Replacements in an antibody Fv against a DUF1922 domain-containing protein

The target is a DUF1922 domain-containing protein from Candidatus Bathyarchaeota archaeon.

Target sequence: MGSTLIIACTRCGGLFLAADGQKTRTCPYCSTRVDVRKAKQVASAKSAFEASEILRDIKSKKGFSRE

Starting Fv, numbered sequentially along each chain: VH: QVQLPESGPRLVKPSETLSLTCSVSGESINNDKYDWTWIRQHPGKGLEWIGNIFQEGFSAYSPSLKTRLTISIDTSKNQFYLRLNSATAADTAVYYCARIDVLRSRRRRTGAFMDVWGQGTTVTVSS VL: DIVMTQSPLSLPVTPGEPASISCRSSQSLLSSNGNNYLDWYLQKPGQSPQLLIYLASNRFSGVPDRFSGSGSGTYFTLKISRVEAEDVGVYYCMQNKELPLTFGQGTKVEIK

Co-folded model of the target and the binder:
Amino acid sequence: MGSTLIIACTRCGGLFLAADGQKTRTCPYCSTRVDVRKAKQVASAKSAFEASEILRDIKSKKGFSRE
Amino acid sequence: QVQLPESGPRLVKPSETLSLTCSVSGESINNDKYDWTWIRQHPGKGLEWIGNIFQEGFSAYSPSLKTRLTISIDTSKNQFYLRLNSATAADTAVYYCARIDVLRSRRRRTGAFMDVWGQGTTVTVSS
Amino acid sequence: DIVMTQSPLSLPVTPGEPASISCRSSQSLLSSNGNNYLDWYLQKPGQSPQLLIYLASNRFSGVPDRFSGSGSGTYFTLKISRVEAEDVGVYYCMQNKELPLTFGQGTKVEIK
Repeated sequence: MGSTLIIACTRCGGLFLAADGQKTRTCPYCSTRVDVRKAKQVASAKSAFEASEILRDIKSKKGFSRE
Repeated sequence: QVQLPESGPRLVKPSETLSLTCSVSGESINNDKYDWTWIRQHPGKGLEWIGNIFQEGFSAYSPSLKTRLTISIDTSKNQFYLRLNSATAADTAVYYCARIDVLRSRRRRTGAFMDVWGQGTTVTVSS
Repeated sequence: DIVMTQSPLSLPVTPGEPASISCRSSQSLLSSNGNNYLDWYLQKPGQSPQLLIYLASNRFSGVPDRFSGSGSGTYFTLKISRVEAEDVGVYYCMQNKELPLTFGQGTKVEIK
């Protein structure tokens, strides 16, 4: 099953990937153990390849949005 | 020049955990241009993909190994790791780490290939 | 999973002669972007694999021009126009279109 989610950390709001059906994942930014089912799902894709590119695009747009 | 030496115990007892380190030198592993991968090769056999590690340490695994496998990254040490639980003799192989150069056009993945390989490390699982 | 099948599995050659290896995939490797997600690797005796060809037909940096790749969809060919002694080893095709990544069985090229 290849679905991959982009979720927001419940504590810091940072965006990262999780496998569909994964129960928890540690936020790579603040180290909070995030319940994947309860986290806001920002996007999803059929594969990790596609999800990784979507996340990269979202982060790239954030880099241009403030100052 | 980028190099990817693999390291770890050469002999692992059955039922124990096989643990390997890939040390990346010559560039930062925290680079969104590249993905990182583990490949293995059983004695006298061909190449078998084990898993990839993507942005922020997200990992995708070979279905045949998924239930026993963890791939992780430590950007502060510039290393990524393979952990395979409950080893059996069937896990005896040469293990390679490799860099995946991801090709992109207009912010889309248009290809990828393994352009830098480690030298390989032999792991034997035996009593 | 996409199954990759190479032929032949063993290829004895005489130096100076051409060699050809085929790779067939159980599903199309052609993407809507027009690229074929098929790579070729060479593993020389006692060495790690090294990249030869990516996206079916592009030679990687430093690869001699006697190596060429062609094909599309489900059938691909690697050709060596004039085999040299240093070309011995096992050649693998690999698909990088979808996970799990899969390799062909390998073709062992050796001098007669």

All structures and binding changes here are computational predictions, not laboratory measurements.

Heavy-chain E56S is predicted to make the starting Fv bind worse. Heavy-chain Glu56, in CDR-H2, forms a salt bridge with target Lys59, a backbone hydrogen bond with Arg25 and a hydrogen bond with Tyr29, and rests against Pro28 and Tyr29. The mutant cannot be placed reliably, but a short, neutral serine would give up the charge pair and probably some packing. The starting Fv remains the template, the best design so far, on which each mutant is built.

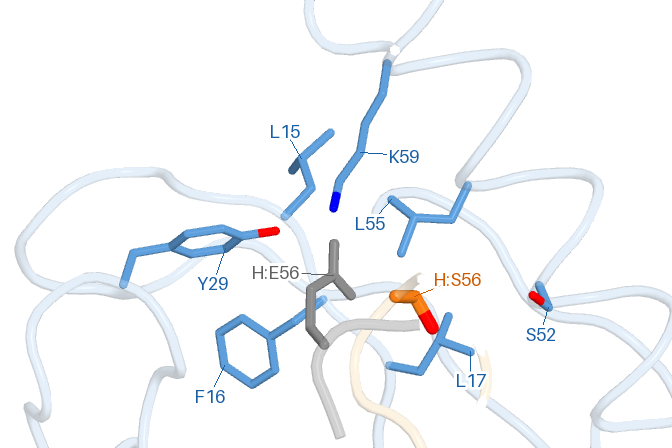
Heavy-chain E56S, with the old side chain in gray, the new one in orange and target residues, including Tyr29 and Lys59, in blue. Here and below, any dashes link polar atoms that lie close in one sampled model; a bond that most other predictions lack is treated as absent in the text.

The predicted effect of heavy-chain D32N with light-chain L99V is unfavorable. Asp32 in CDR-H1 pairs with target Arg56, and Leu99 in CDR-L3 lies against target Phe49. Asparagine removes the charge and valine shortens the hydrophobic reach. Either could matter, as the mutant's binding position is uncertain.

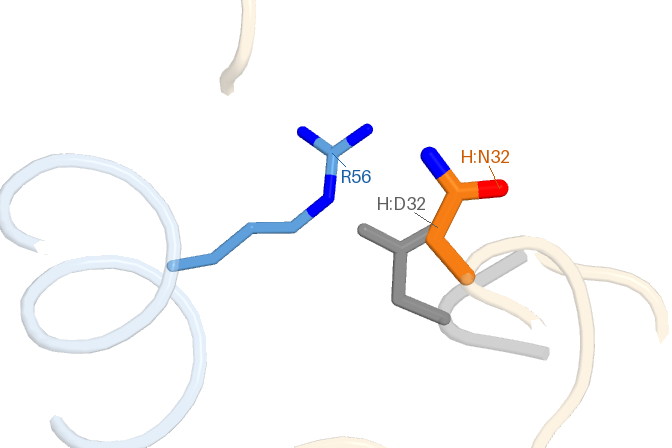
Heavy-chain D32N beside target Arg56, overlaid on the template's pose.

Comparing heavy-chain V102N with the template, the computed advantage goes to the template. Val102 in CDR-H3 only grazes target Glu53, and the mutant gives no dependable complex, so the contacts do not explain the loss.

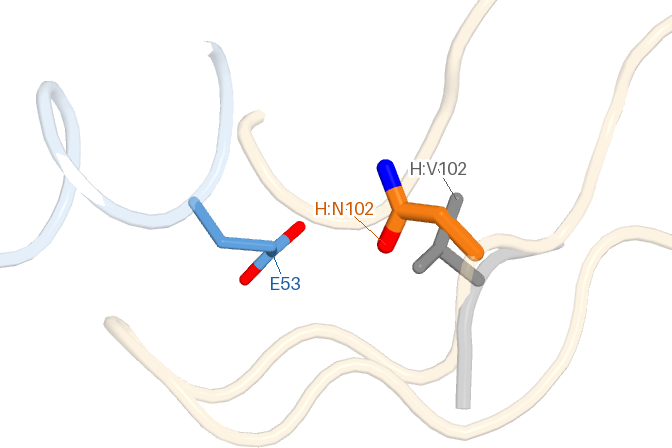
Heavy-chain V102N near target Glu53, overlaid on the template's pose.

Introduced into the template, heavy-chain F58Y/R104E produces a predicted loss in binding. Phe58 in CDR-H2 sits against target Thr4, Leu17, Ala18 and Ala19, a mostly nonpolar patch that may not welcome a hydroxyl. Arg104 in CDR-H3 forms a salt bridge with target Glu53 while lying against the like-charged Arg56. Glutamate might suit Arg56 but would repel Glu53. No reliable pose emerges, and the two effects cannot be separated.

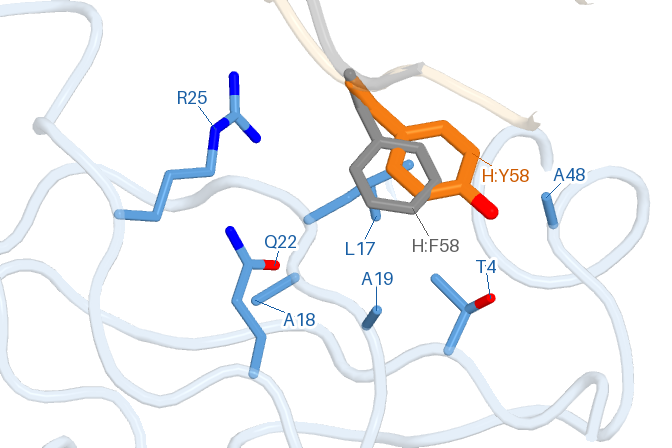
Heavy-chain F58Y among target Thr4, Leu17, Ala18 and Ala19, overlaid on the template's pose.

Heavy-chain E56D with light-chain L99R is expected to make the Fv bind worse. The mutant's placement is unresolved. Aspartate keeps the charge of heavy-chain Glu56 but may fall short of target Lys59 and Tyr29, while arginine brings a charge to where light-chain Leu99 meets the ring of target Phe49.

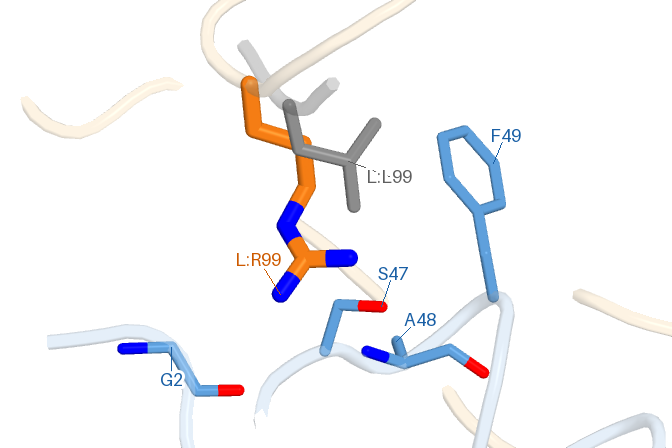
Light-chain L99R near target Ala48 and Phe49, overlaid on the template's pose.

The predicted effect of heavy-chain A60V with light-chain K97L is strongly favorable, and this mutant becomes the template. Position 60 in CDR-H2 only brushes target Ala48, and position 97 in CDR-L3 only brushes target Phe49, both before and after. Elsewhere, heavy-chain Gln55 and Glu56 stop packing against target Arg56 and Tyr29, respectively. The contacts therefore do not explain the gain. More hydrophobic side chains may suit the rim of this nonpolar patch, but neither replacement can be credited alone.

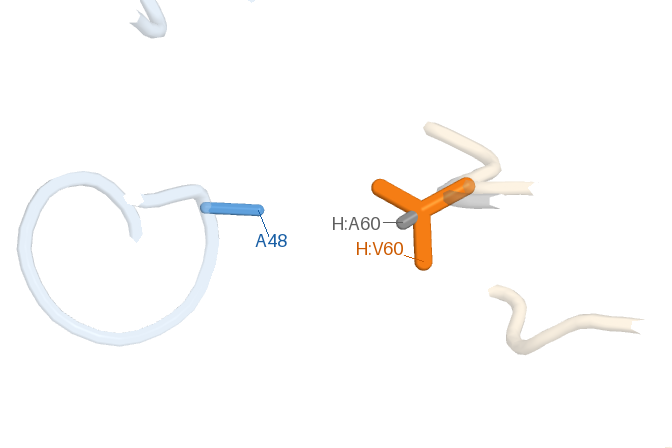
Heavy-chain A60V beside target Ala48.

Between heavy-chain F54L/G57W and the template, predicted binding favors the template. Phe54 in CDR-H2 covers target Ala48, Phe49 and Ser52, whereas leucine misses Ser52. Heavy-chain Trp57 makes a backbone hydrogen bond with target Arg25, which glycine hardly reached, but neighboring Glu56 loses its own. Heavy-chain Phe58 gains target Ala48, and light-chain Pro100 leaves target Met1. Reduced packing or a disturbed loop could be responsible.

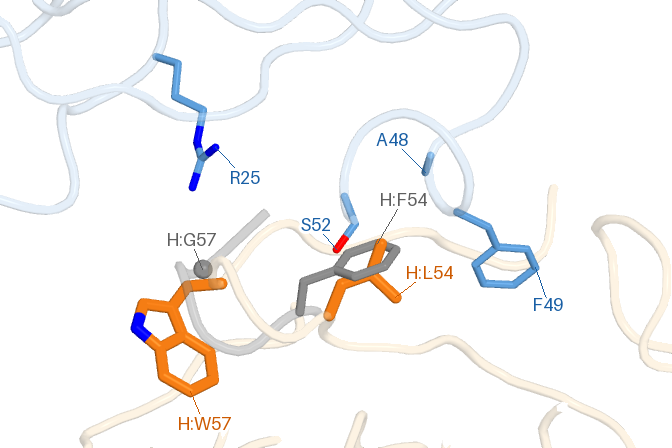
Heavy-chain F54L/G57W with target Arg25, Ala48, Phe49 and Ser52.

Placed in the template, heavy-chain F58L/R109M produces a large loss in computed binding. Phe58 now contacts target Arg25 as well as its original strand patch, and Arg109 in CDR-H3 lies along target Phe49 and Glu53. The mutant has no well-defined placement, plausibly because it lacks the broad aromatic ring, the charged guanidinium group, or both.

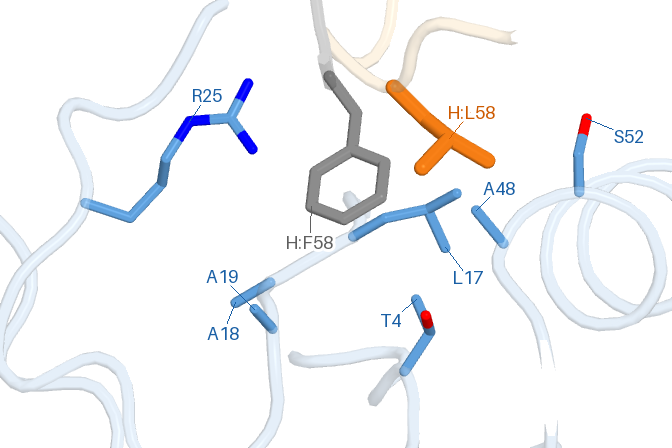
Heavy-chain F58L with target Thr4, Leu17, Ala18, Ala19 and Arg25.

Light-chain Y37S is predicted to leave binding about the same, and it is not carried forward. Neither tyrosine nor serine at this CDR-L1 position holds a steady contact with the target. Heavy-chain Pro63 and light-chain Pro100 both lose contact with target Met1, which suggests that this packing contributes little.

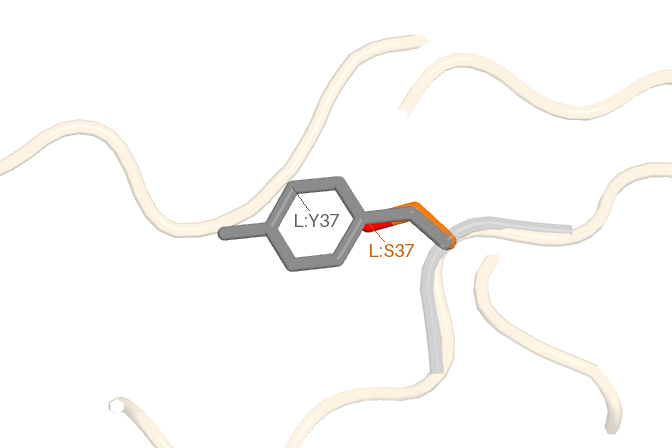
Light-chain Y37S, with no target residue close enough to be drawn.

The modelled effect of heavy-chain F54L/R107S on binding is unfavorable. Leucine again keeps target Ala48 and Phe49 but loses Ser52. Position 107 in CDR-H3 only skims target Glu53 and Asp57 with either side chain. Heavy-chain Gln55 and Glu56 gain packing against target Leu55 and Tyr29, respectively, apparently without making up the difference. Both mutants carrying F54L fall behind, hinting that the ring matters, although neither isolates it.

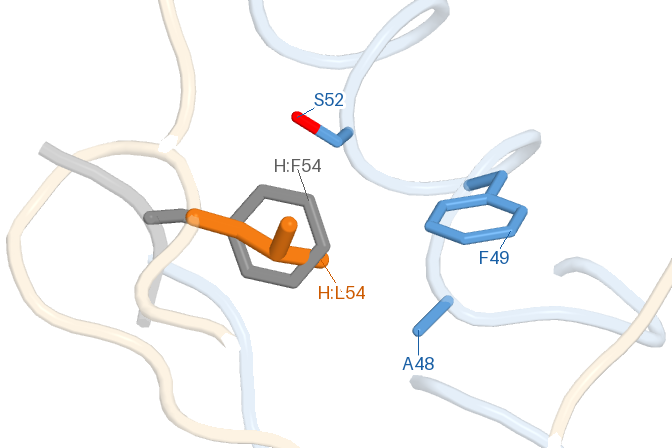
Heavy-chain F54L with target Ala48, Phe49 and Ser52.

Setting heavy-chain Y61F/R109S against the template, the predicted advantage lies with the template. Position 61 in CDR-H2 loses a faint contact with target Met1, and light-chain Pro100 also leaves that residue. Heavy-chain Ser109 gives up target Phe49 and scarcely reaches Glu53. Target Arg56 switches its salt bridge from heavy-chain Asp32 to Asp35 and gains backbone hydrogen bonds with heavy-chain Asp32 and Tyr34. The lost arginine packing is a plausible cause, though Y61F may contribute.

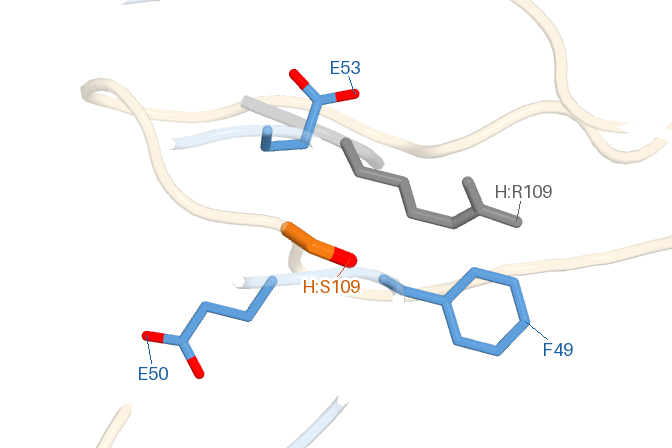
Heavy-chain R109S with target Phe49, Glu50 and Glu53.

Introduced together, heavy-chain Q55L and light-chain N33S produce a predicted gain in binding, and both join the template. Gln55 in CDR-H2 has no lasting target contact at this stage, whereas leucine settles against Leu55 and Arg56 of the target helix. Heavy-chain Glu56 gains packing with target Pro28 and Tyr29, heavy-chain Asp32 trades its salt bridge with target Arg56 for packing, and light-chain Leu101 leaves target Phe49. Position 33 in CDR-L1 makes no steady contact either way, so the new hydrophobic contact is the likelier explanation, though it is not tested alone.

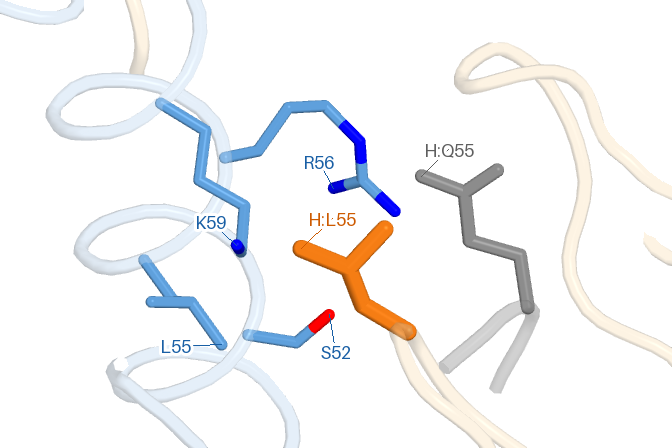
Heavy-chain Q55L with target Ser52, Leu55, Arg56 and Lys59, the earlier Fv overlaid on the mutant's pose.

Heavy-chain F54D/R104G is predicted to make the Fv bind much worse. Aspartate puts a charge where the ring covered target Ala48, Phe49 and Ser52. Glycine removes the side chain that paired with target Glu53 and leaned on Arg56. Either could explain why the mutant finds no convincing position on the target.

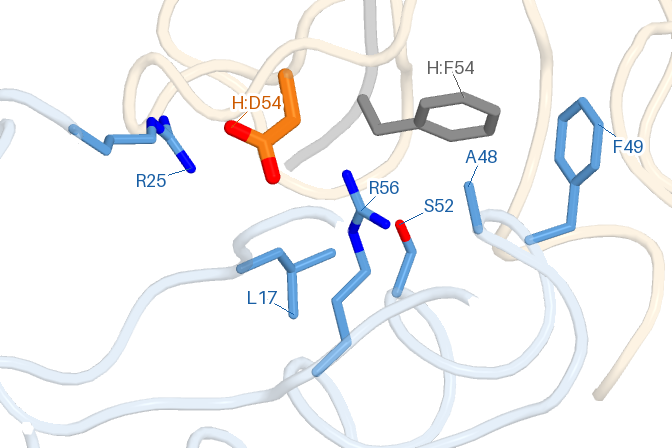
Heavy-chain F54D with nearby target residues including Ala48, Phe49 and Ser52.

The computed effect of heavy-chain F58I with light-chain L97I is strongly unfavorable. The complex cannot be modelled with confidence. Light-chain Leu97 has only a glancing contact with target Phe49, while heavy-chain Phe58 spans the target's strand patch, where a branched isoleucine probably cannot stand in for a flat ring. Every mutant that replaces Phe58 falls behind, though each carries a second replacement.

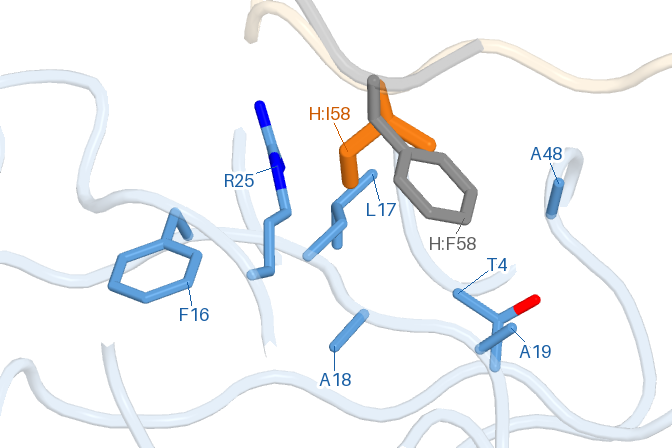
Heavy-chain F58I among target Thr4, Leu17, Ala18, Ala19 and Arg25, overlaid on the template's pose.

For heavy-chain R109K versus the template, the template has a large predicted advantage. Lysine keeps the charge and still lies against target Phe49 and Glu53. However, heavy-chain Asp32 and Arg104 lose packing with target Arg56, and heavy-chain Arg107 with target Asp57. In exchange, heavy-chain Tyr34 gains a backbone hydrogen bond with target Arg56, and light-chain Leu101 returns to target Phe49. Charge alone seems insufficient, and arginine's shape may help position the surrounding loops.

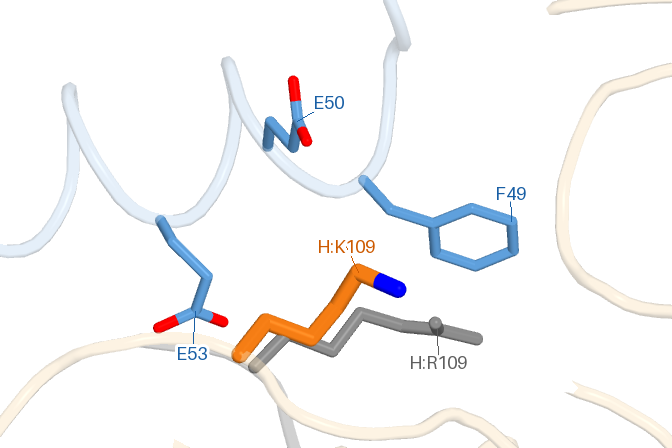
Heavy-chain R109K with target Phe49, Glu50 and Glu53.

Added to the template, heavy-chain A112S produces a gain in predicted binding and is carried forward. Neither alanine nor serine at this CDR-H3 position consistently touches the target, so the contacts offer no explanation. The hydroxyl might help support the loop's conformation.

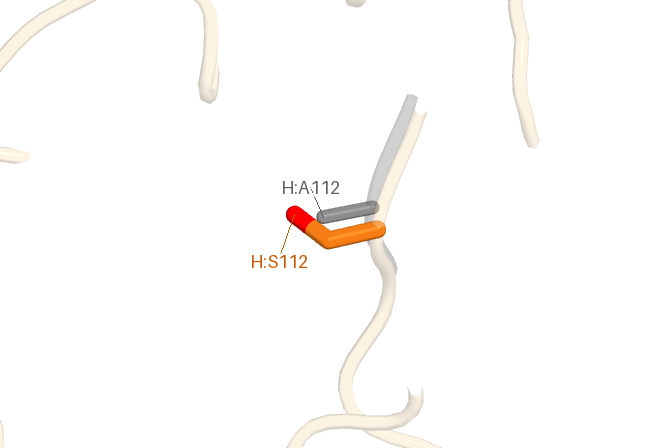
Heavy-chain A112S, with no target residue close enough to be drawn.

Heavy-chain G57S is expected to make the Fv bind worse. Serine adds a backbone hydrogen bond with target Arg25, and heavy-chain Leu55 gains contact with target Ser52. Target Glu53, however, loses its packing with heavy-chain Arg109 and ends up near the like-charged heavy-chain Asp35. The tryptophan mutant also gains the Arg25 bond and falls behind, so CDR-H2 may need glycine's backbone freedom here.

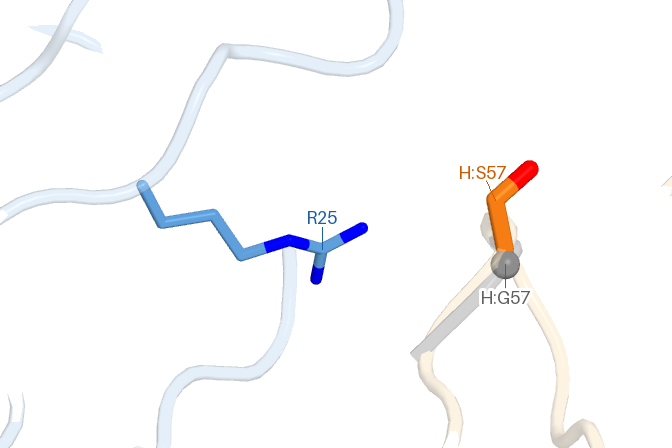
Heavy-chain G57S beside target Arg25.

The best design overall carries heavy-chain Q55L/A60V/A112S and light-chain N33S/K97L. It is predicted to bind far better than the starting Fv, and its interface is modelled with confidence.

Final Fv: VH: QVQLPESGPRLVKPSETLSLTCSVSGESINNDKYDWTWIRQHPGKGLEWIGNIFLEGFSVYSPSLKTRLTISIDTSKNQFYLRLNSATAADTAVYYCARIDVLRSRRRRTGSFMDVWGQGTTVTVSS VL: DIVMTQSPLSLPVTPGEPASISCRSSQSLLSSSGNNYLDWYLQKPGQSPQLLIYLASNRFSGVPDRFSGSGSGTYFTLKISRVEAEDVGVYYCMQNLELPLTFGQGTKVEIK

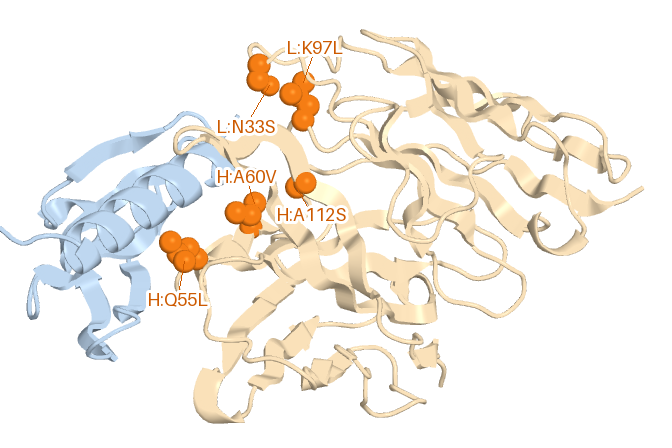
The whole final complex, with the target in pale blue, the Fv in pale orange and side chains that differ from the start as orange spheres.

Against this target, the predictions favor a hydrophobic center built mainly from CDR-H2. Heavy-chain Phe58 covers the target strands around Leu17, heavy-chain Phe54 and light-chain Leu99 meet target Phe49, and heavy-chain Leu55 rests on target Leu55 and Arg56. Nonpolar heavy-chain Val60 and light-chain Leu97 are favored as a pair at the rim, and serine is preferred to alanine at heavy-chain position 112.

Around that center, the predictions favor long charged side chains. Heavy-chain Glu56, Arg104 and Arg107 pair with target Lys59, Glu53 and Asp57, respectively, and heavy-chain Arg109 lies along target Phe49 and Glu53, while the shorter heavy-chain Asp32 contacts target Arg56. Single replacements in the heavy chain argue against serine at 56 or 57, asparagine at 102 and even lysine at 109. Paired replacements suggest, less directly, keeping both heavy-chain phenylalanines and avoiding new charges against target Ala48 and Phe49.